Scientist: The target is PilZ, a type 4 fimbrial protein from Gammaproteobacteria: MSEQNLAIQSGIVRLDIADRAELCAAYMPFITNGGLFVKQQYLTNAYYDMGADVFLLMHLVEQNERMPVAGKVVWVTPRNTGSPRPPGIGVQFAAQDNGATQQRLETLLAGMLENRRTSYTM

The starting nanobody, numbered sequentially along its chain, is: QVQLQESGGGLVQAGGSLRLSCTTSGFTSSNAIISWFRQAPGEEREFVGRIIQIIGSTKYADSVKGRFTISRDNAKNTFYLQMNSLKTEDTAVYYCAALVAQDFEWYWGQGTQVTVSS

Co-folded model of the target and the binder:
């Protein structure tokens, strides 16, 4: 069984966030506890229904920081919608880390969220 | 050093119950996913279920839903697979595996045999 198949069956999503601009585009500040949009390229052929629990293994490349994050699918952008938004899922961060993930990401993005031109979900 | 060790396998009659244990060490289990897999002779390894430790969220393969339950005892660094209403088709070697958040790597136990007789 491939490592990719093990991850999919277990609800694990691995993603690299190349820089702060990518993080800013993906971050969902309007979601309780914060959230992150995960582009379909990181999901391979897996389906994720609304409400599914997932475990994000987020690598912040510029910071060389690995952040494990439990969350729930609260947004789906399907393929072939004609929308300029990329397909993927939005994941709400779980409250069980007492907001640690949200706080860390908002610190990294300080000042950028108010002026951003593009997001994957808006 | 990350280690997982399964125990509790054995021979059981169809319709019976068995509880497997997975004792873990070398990582903080609150930041891990623990998964159970099984492999029958001549078959590929099959997903049974998993728990996302920090939120307590479980998911099961359709073949075992309603019969199998994953639980944990954090004080003992142990995860359990409670198997009820066992069928001969459940005969396999059962493995626990962890994806450890510190290094994003999979670690496997040695496996424990479960044999369900008719």
């Amino acid at each position: 069984m491939s490592e990719q198949n093990l991850a999919i069956q277990s609800g694990i999503v691995r993603l690299d966030i190349a820089d702060r601009a990518e993080l800013c585009a993906a971050y969902m500040p309007f979601i309780t506890n914060g959230g992150l949009f995960v582009k379909q390229q990181y999901l391979t052929n897996a389906y994720y229904d609304m409400g599914a629990d997932v475990f994000l293994l987020m690598h912040l490349v510029e910071q060389n920081e690995r952040m494990p994050v439990a969350g729930k699918v609260v947004w789906v952008t399907p393929r072939n919608t004609g929308s300029p938004r990329p397909p993927g899922i939005g994941v709400q961060f779980a409250a069980q880390d007492n907001g640690a993930t949200q706080q860390r990401l908002e610190t990294l993005l300080a000042g950028m969220l108010e002026n951003r031109r593009t997001s994957y979900t808006m | 050093q990350v280690q997982l060790q399964e125990s509790g396998g054995g021979l059981v009659q169809a319709g019976g119950s068995l509880r497997l244990s997975c004792t873990t060490s070398g990582f903080t289990s609150s930041n891990a996913i623990i998964s159970w897999f099984r492999q029958a002779p001549g078959e590929e390894r099959e997903f049974v279920g998993r728990i996302i430790q920090i939120i307590g969220s479980t998911k099961y393969a359709d073949s075992v839903k309603g019969r199998f339950t994953i639980s944990r005892d954090n004080a003992k660094n142990t995860f359990y697979l409670q198997m009820n209403s066992l069928k001969t088709e459940d005969t396999a070697v059962y493995y626990c595996a962890a994806l450890v958040a510190q290094d994003f790597e999979w670690y496997w136990g040695q496996g424990t045999q479960v044999t369900v007789s008719s």

All structures and changes in binding described here are predicted, not measured.

Does Ile52Asn + Trp106Met in the nanobody favour binding or disfavour it?

Colleague: It is predicted to disfavour it strongly. In CDR2, Ile52 rests against the target's Asp53, Val54 and Phe55, while asparagine finds no lasting partner. In CDR3, Trp106 covers target Glu3, Leu6, Ala7 and Ile12, a region methionine only grazes. Lost hydrophobic contact probably matters, but the pair doesn't show which mutation is responsible. The starting design remains the current lead.

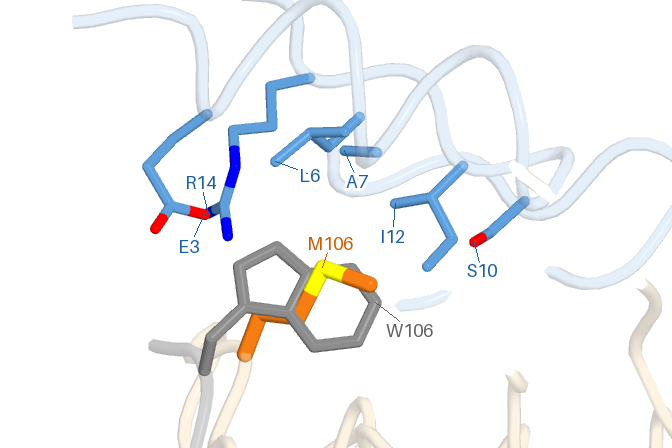
Trp106Met, with the old side chain gray, the new one orange, and target residues including Glu3, Leu6 and Ile12 blue. These views use one predicted model apiece and draw its polar contacts as dashes; some don't hold up in repeat predictions, and the text doesn't count them.

Scientist: How would you classify the effect of Trp106Ser on affinity: enhancing, neutral or detrimental?

Colleague: Neutral, by prediction, so it isn't kept. Serine gives up the tryptophan's contacts and just brushes target Arg14. Meanwhile, binder Asn31 picks up target Phe55 and Pro68, which may compensate.

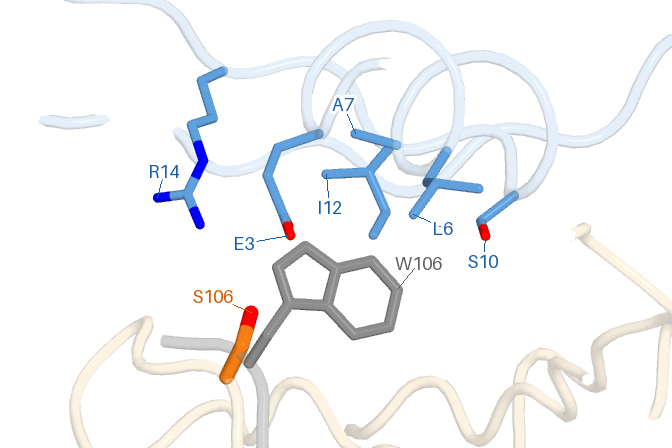
Trp106Ser with target Glu3, Leu6, Ile12 and Arg14.

Scientist: Characterise the binding outcome of Trp106Phe.

Colleague: Predicted binding is essentially unchanged, and the current lead stays. The smaller ring retains only target Glu3. The tryptophan's broad contact with the target's N-terminal helix seems to contribute less than its size suggests.

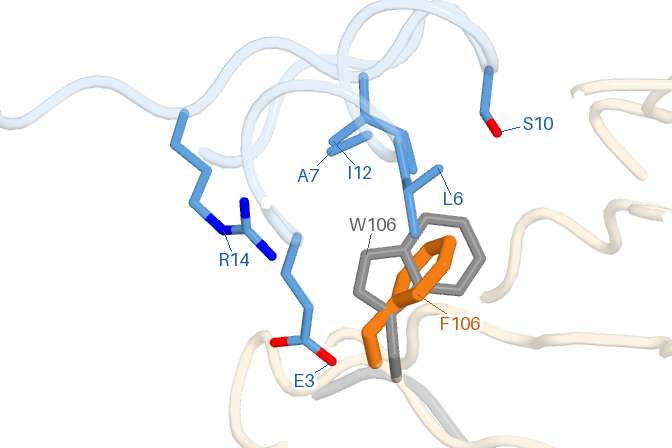
Trp106Phe with target Glu3, Leu6, Ala7 and Ile12.

Scientist: True or false: Phe104Trp makes the nanobody a weaker binder.

Colleague: False; its predicted binding barely shifts. At this CDR3 position, both rings lie against target Leu57, Met58 and Arg66. Tryptophan adds target His59 but loses the backbone hydrogen bond to Arg14, perhaps an even trade. The binder keeps Phe104.

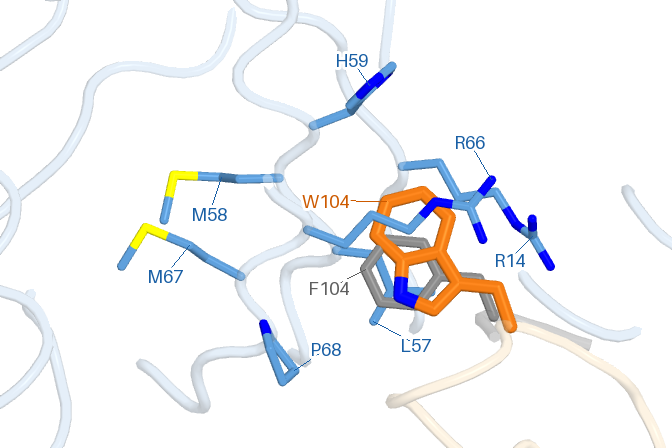
Phe104Trp with target Arg14, Leu57, His59 and Arg66.

Scientist: Does Leu99Ile + Trp106Glu make the association less stable?

Colleague: No, computed stability is about the same, and neither is adopted. Isoleucine at CDR3 position 99 preserves the hydrophobic contacts with target Ile12 and Leu57. The glutamate leaves the helix and only skims target Arg14, while binder Asn31 gains a hydrogen bond to the backbone of target Pro68.

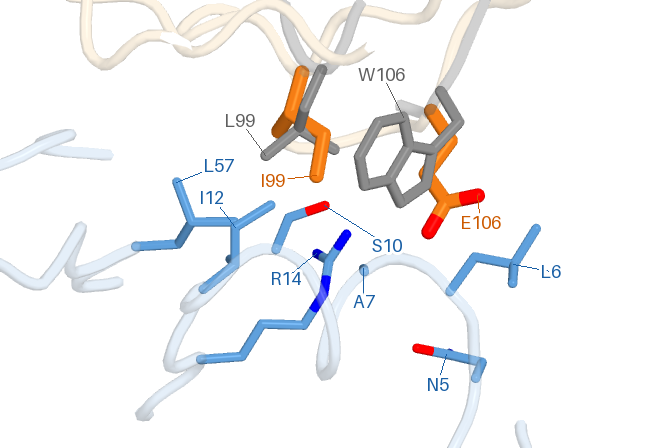
Leu99Ile + Trp106Glu with target Ile12, Arg14 and Leu57.

Scientist: Does Ile54Trp favour binding or disfavour it?

Colleague: It disfavours it heavily in the prediction and is dropped. The binder's Ile54 meets Gln96 in a target loop, whereas tryptophan lies against target Phe55 and Ala70. Nearby, binder Ile52 loses target Asp53 and Val54, suggesting that the bulky ring unseats CDR2.

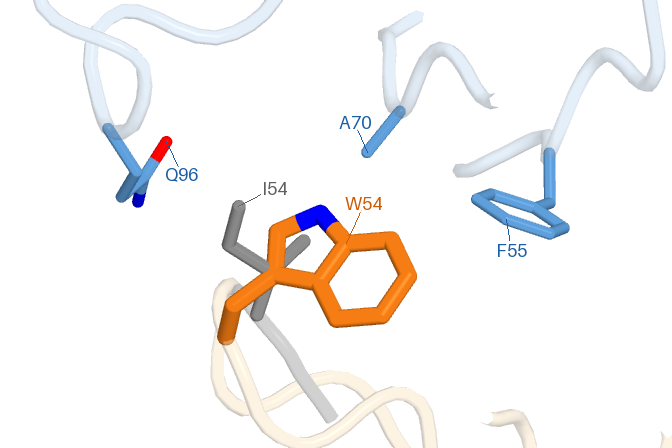
Ile54Trp with target Phe55, Ala70 and Gln96.

Scientist: Is Phe104Met + Trp106Glu enhancing, neutral or detrimental?

Colleague: Detrimental to predicted affinity, so the current lead holds. Methionine still reaches target Leu57 and Arg66, but the Met58 contact and the backbone hydrogen bond to Arg14 disappear. The glutamate touches only target Glu3, a like charge. Position 104 may prefer a ring, though this candidate doesn't isolate that.

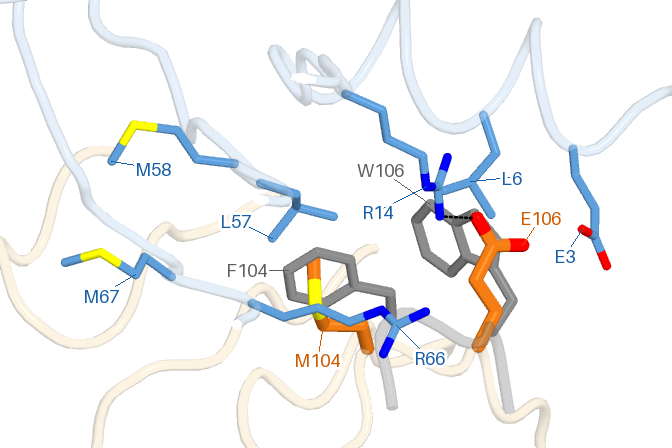
Phe104Met + Trp106Glu with target Glu3, Arg14, Leu57 and Arg66.

Scientist: What is the binding outcome of Ala32Ser + Ile54Leu?

Colleague: Improved binding is predicted, and this becomes the current lead. In CDR1, serine lightly touches target Phe55, where alanine had no lasting contact. Leucine keeps target Gln96, and binder Asn31 gains target Pro68. These modest changes don't clearly explain the gain or assign it to either mutation.

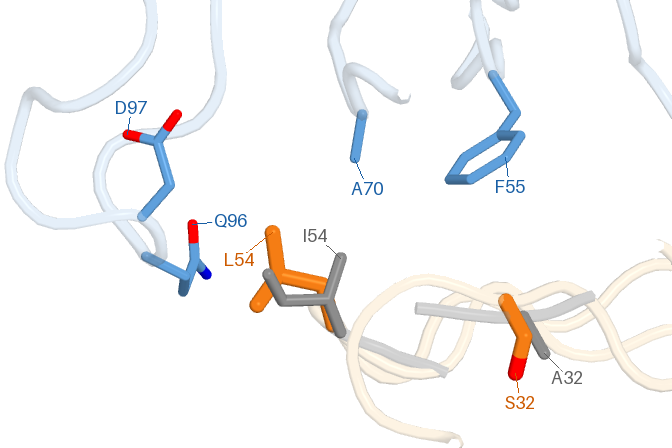
Ala32Ser + Ile54Leu with target Phe55, Ala70, Gln96 and Asp97.

Scientist: True or false: Arg50Lys weakens binding.

Colleague: True, it is expected to weaken, so arginine stays. Both CDR2 residues hydrogen-bond to the backbone of target Ser10. With lysine, however, binder Ser35 loses its own bond to that serine, and binder Ile52 loses target Asp53. Arginine's broad, flat tip may organise its neighbours in a way that charge alone cannot.

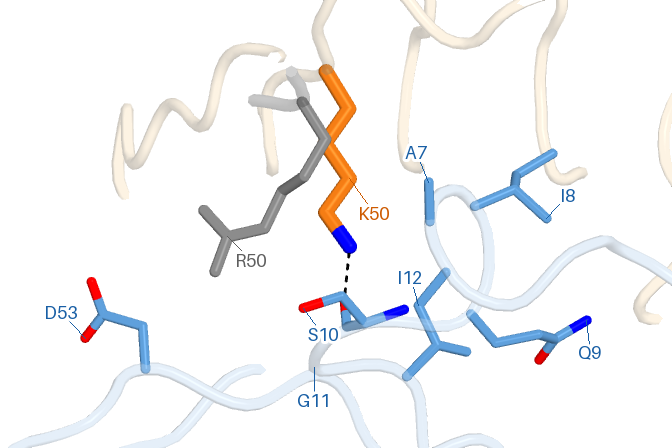
Arg50Lys with target Gln9, Ser10 and Asp53.

Scientist: Does Gln53Asn make the association less stable?

Colleague: No, the modelled association becomes more stable, and the mutation joins the current lead. Neither side chain makes a lasting target contact, but binder Arg50 gains a hydrogen bond to the backbone of target Asp53. The benefit is probably indirect, through the shape of CDR2.

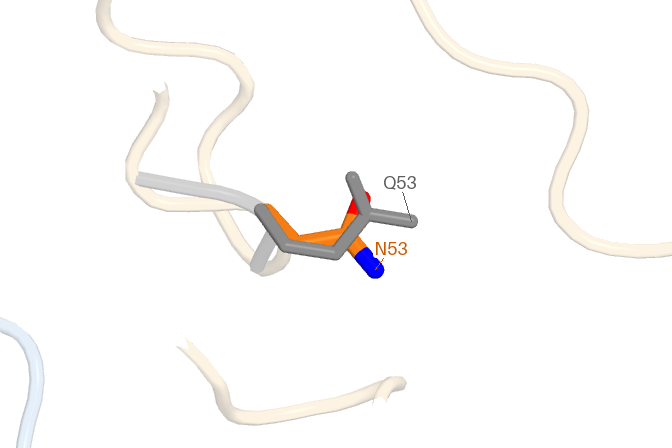
Gln53Asn, with no target residue close enough to be drawn.

Scientist: Is binding favoured or disfavoured by Asn31Arg + Phe104Tyr?

Colleague: Disfavoured, the prediction says, and neither is kept. Tyrosine adds hydrogen bonds to the backbones of target Met58 and Met67. Arginine, though, loses the asparagine's bond to target Pro68 and only grazes that area. Binder Leu54 also loses target Asp97, and binder Leu99 loses target Arg14. The losses may outweigh the new bonds.

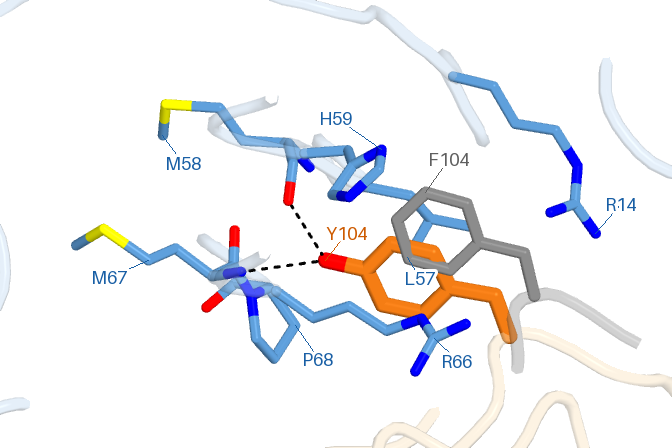
Phe104Tyr with target Arg14, Leu57, Met58 and Met67.

Scientist: Classify Leu99Ile alone: enhancing, neutral or detrimental?

Colleague: Enhancing for computed affinity, and it is carried forward. Isoleucine holds target Ile12 and Leu57 while releasing Arg14, and binder Phe104 gains target Met67. Branching closer to the backbone may suit this hydrophobic strand surface. The earlier neutral result came with Trp106Glu and a different lead, either of which could have hidden a benefit.

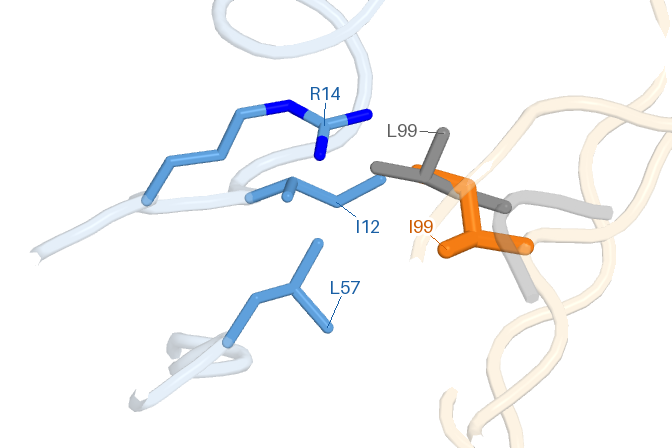
Leu99Ile with target Ile12, Arg14 and Leu57.

Scientist: Characterise the outcome of Asp103Tyr + Trp106Glu.

Colleague: Predicted binding is severely impaired, so the pair is discarded. Binder Asp103 sits at the edge of target Arg66, and tyrosine has no steady partner. The glutamate retains target Glu3 and Leu6 but loses Ile12. Removing an acid near arginine while adding one near glutamate could be costly, though the contact changes hardly explain so large a drop.

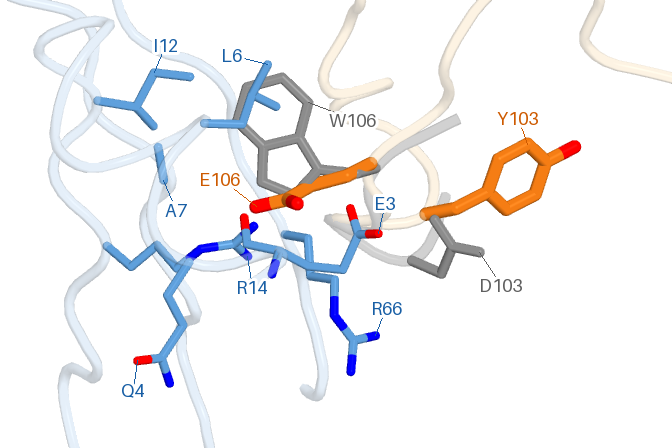
Asp103Tyr + Trp106Glu with target Glu3, Leu6, Ile12 and Arg66.

Scientist: True or false: Lys59Arg + Trp106Glu gives a weaker binder.

Colleague: True, it is predicted to be weaker, and the current lead stands. Lys59 in CDR2 hydrogen-bonds to the backbone of target Gln9, whereas arginine doesn't settle on the target. Position 106 keeps target Leu6 but loses Glu3 and Ile12. Either mutation could contribute.

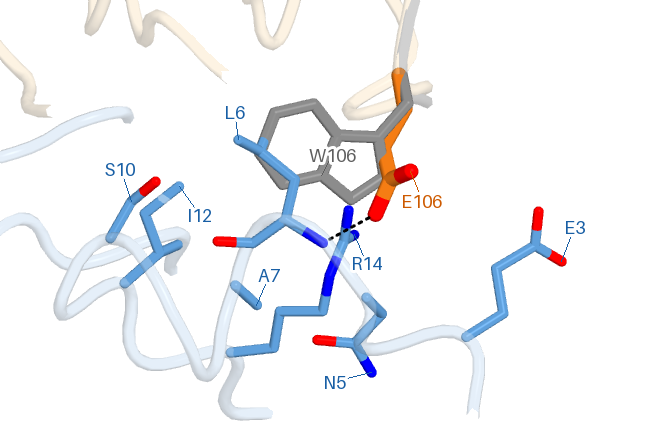
Trp106Glu with target Glu3, Leu6 and Ile12.

Scientist: Does Ile99Ser make the complex less stable?

Colleague: Yes, modelled stability falls, so isoleucine stays. The small, polar serine scarcely reaches target Ile12 and Leu57, probably leaving them poorly covered. Binder Trp106 also loses target Leu6, and binder Lys59 loses its bond to target Gln9.

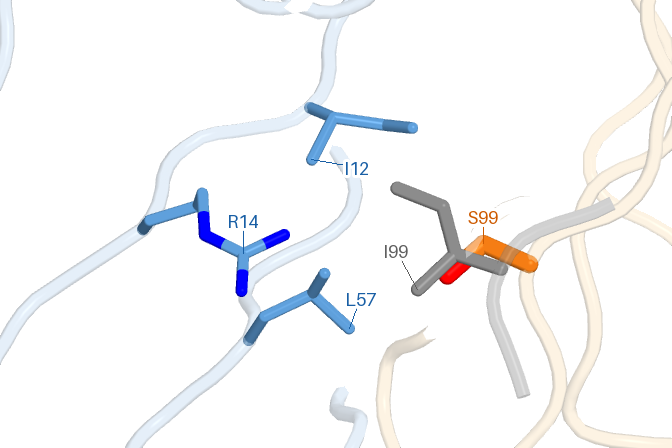
Ile99Ser with target Ile12, Arg14 and Leu57.

Scientist: Does Ile99Trp favour binding or disfavour it?

Colleague: It sharply disfavours predicted binding and isn't kept. Tryptophan contacts target Ile12 and Leu57 and adds Phe55, yet the binder loses hydrogen bonds from Phe104 to target Arg14 and from Lys59 to target Gln9. The site appears to need a hydrophobic side chain of moderate size.

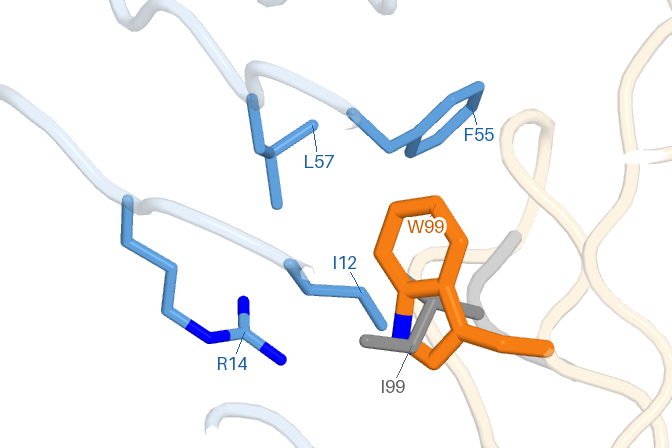
Ile99Trp with target Ile12, Arg14, Phe55 and Leu57.

Scientist: Is Ile33Val + Ile99Leu enhancing, neutral or detrimental?

Colleague: Neutral for expected affinity, leaving the current lead in place. Valine in CDR1 keeps target Ile12 and Phe55 but loses Ser10, while leucine regains target Arg14. Since isoleucine did better at 99 as a lone change, something may compensate here, but the contacts don't establish what.

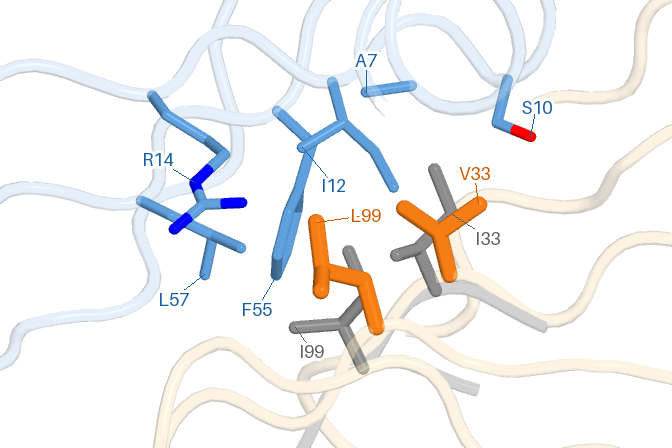
Ile33Val + Ile99Leu with target Ser10, Ile12, Phe55 and Leu57.

Scientist: How would you characterise Ile33Pro?

Colleague: It impairs predicted binding and is set aside. Like valine, proline keeps target Ile12 and Phe55 and loses Ser10, so that loss is an unlikely explanation. Its constrained backbone may distort CDR1, where binder Asn31 loses its hydrogen bond to target Pro68.

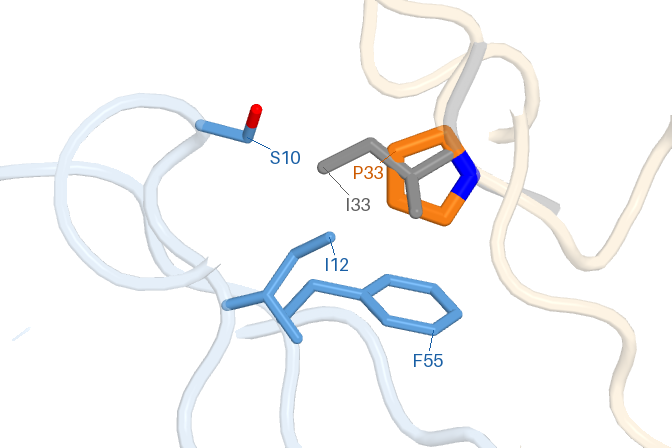
Ile33Pro with target Ser10, Ile12 and Phe55.

Scientist: True or false: Ser32Ala makes a weaker binder.

Colleague: False; computed binding hardly moves, and serine stays. Either residue only brushes target Phe55. This suggests that Ile54Leu supplied most of the earlier gain from Ala32Ser + Ile54Leu.

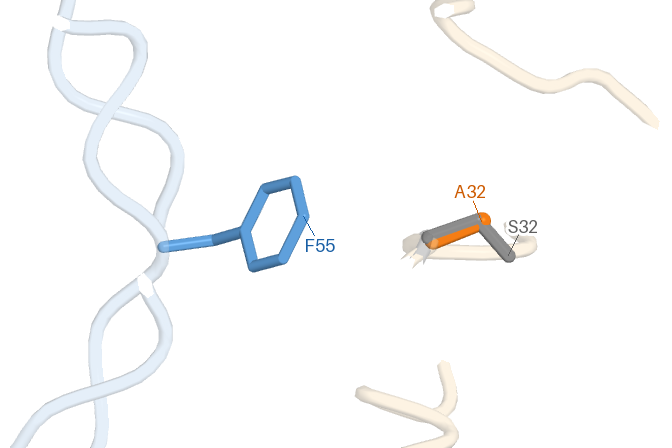
Ser32Ala with target Phe55.

Scientist: Which candidate ranks best overall?

Colleague: The one carrying Ala32Ser + Gln53Asn + Ile54Leu + Leu99Ile. It is predicted to bind far better than the start, with a confidently modelled interface.

Its sequence is: QVQLQESGGGLVQAGGSLRLSCTTSGFTSSNSIISWFRQAPGEEREFVGRIINLIGSTKYADSVKGRFTISRDNAKNTFYLQMNSLKTEDTAVYYCAAIVAQDFEWYWGQGTQVTVSS

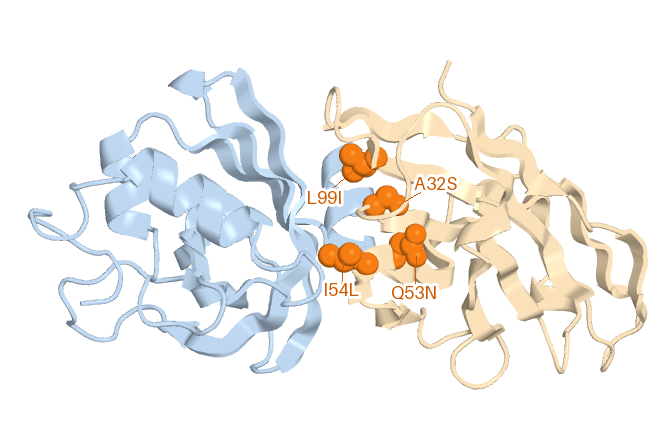
The final complex, with the target pale blue, the binder pale orange, and side chains that differ from the start as orange spheres.

Scientist: What does this target want from a binder?

Colleague: The predictions favour medium-sized hydrophobic side chains over the target's Ile12, Phe55 and Leu57, supplied by binder Ile33, Ile52 and Ile99. On the binder, they also favour leucine at 54, beside target Gln96 and Asp97, and an aromatic ring at 104, against target Leu57 and Arg66.

Around that core, the binder's polar residues supply hydrogen bonds: Arg50 to the backbones of target Ser10 and Asp53, Ser35 to target Ser10, Ser57 to target Asp53, Lys59 to target Gln9, and Asn31 to target Pro68. Asparagine at binder position 53 seems to help indirectly.

The predictions argue against tryptophan at binder positions 54 or 99, serine at 99, proline at 33 and lysine at 50. Replacing the binder's Asn31, Ile52, Lys59 or Asp103 looks risky, though that evidence comes only from paired mutations. Position 106 tolerates serine or phenylalanine, but no candidate with glutamate there improves predicted binding.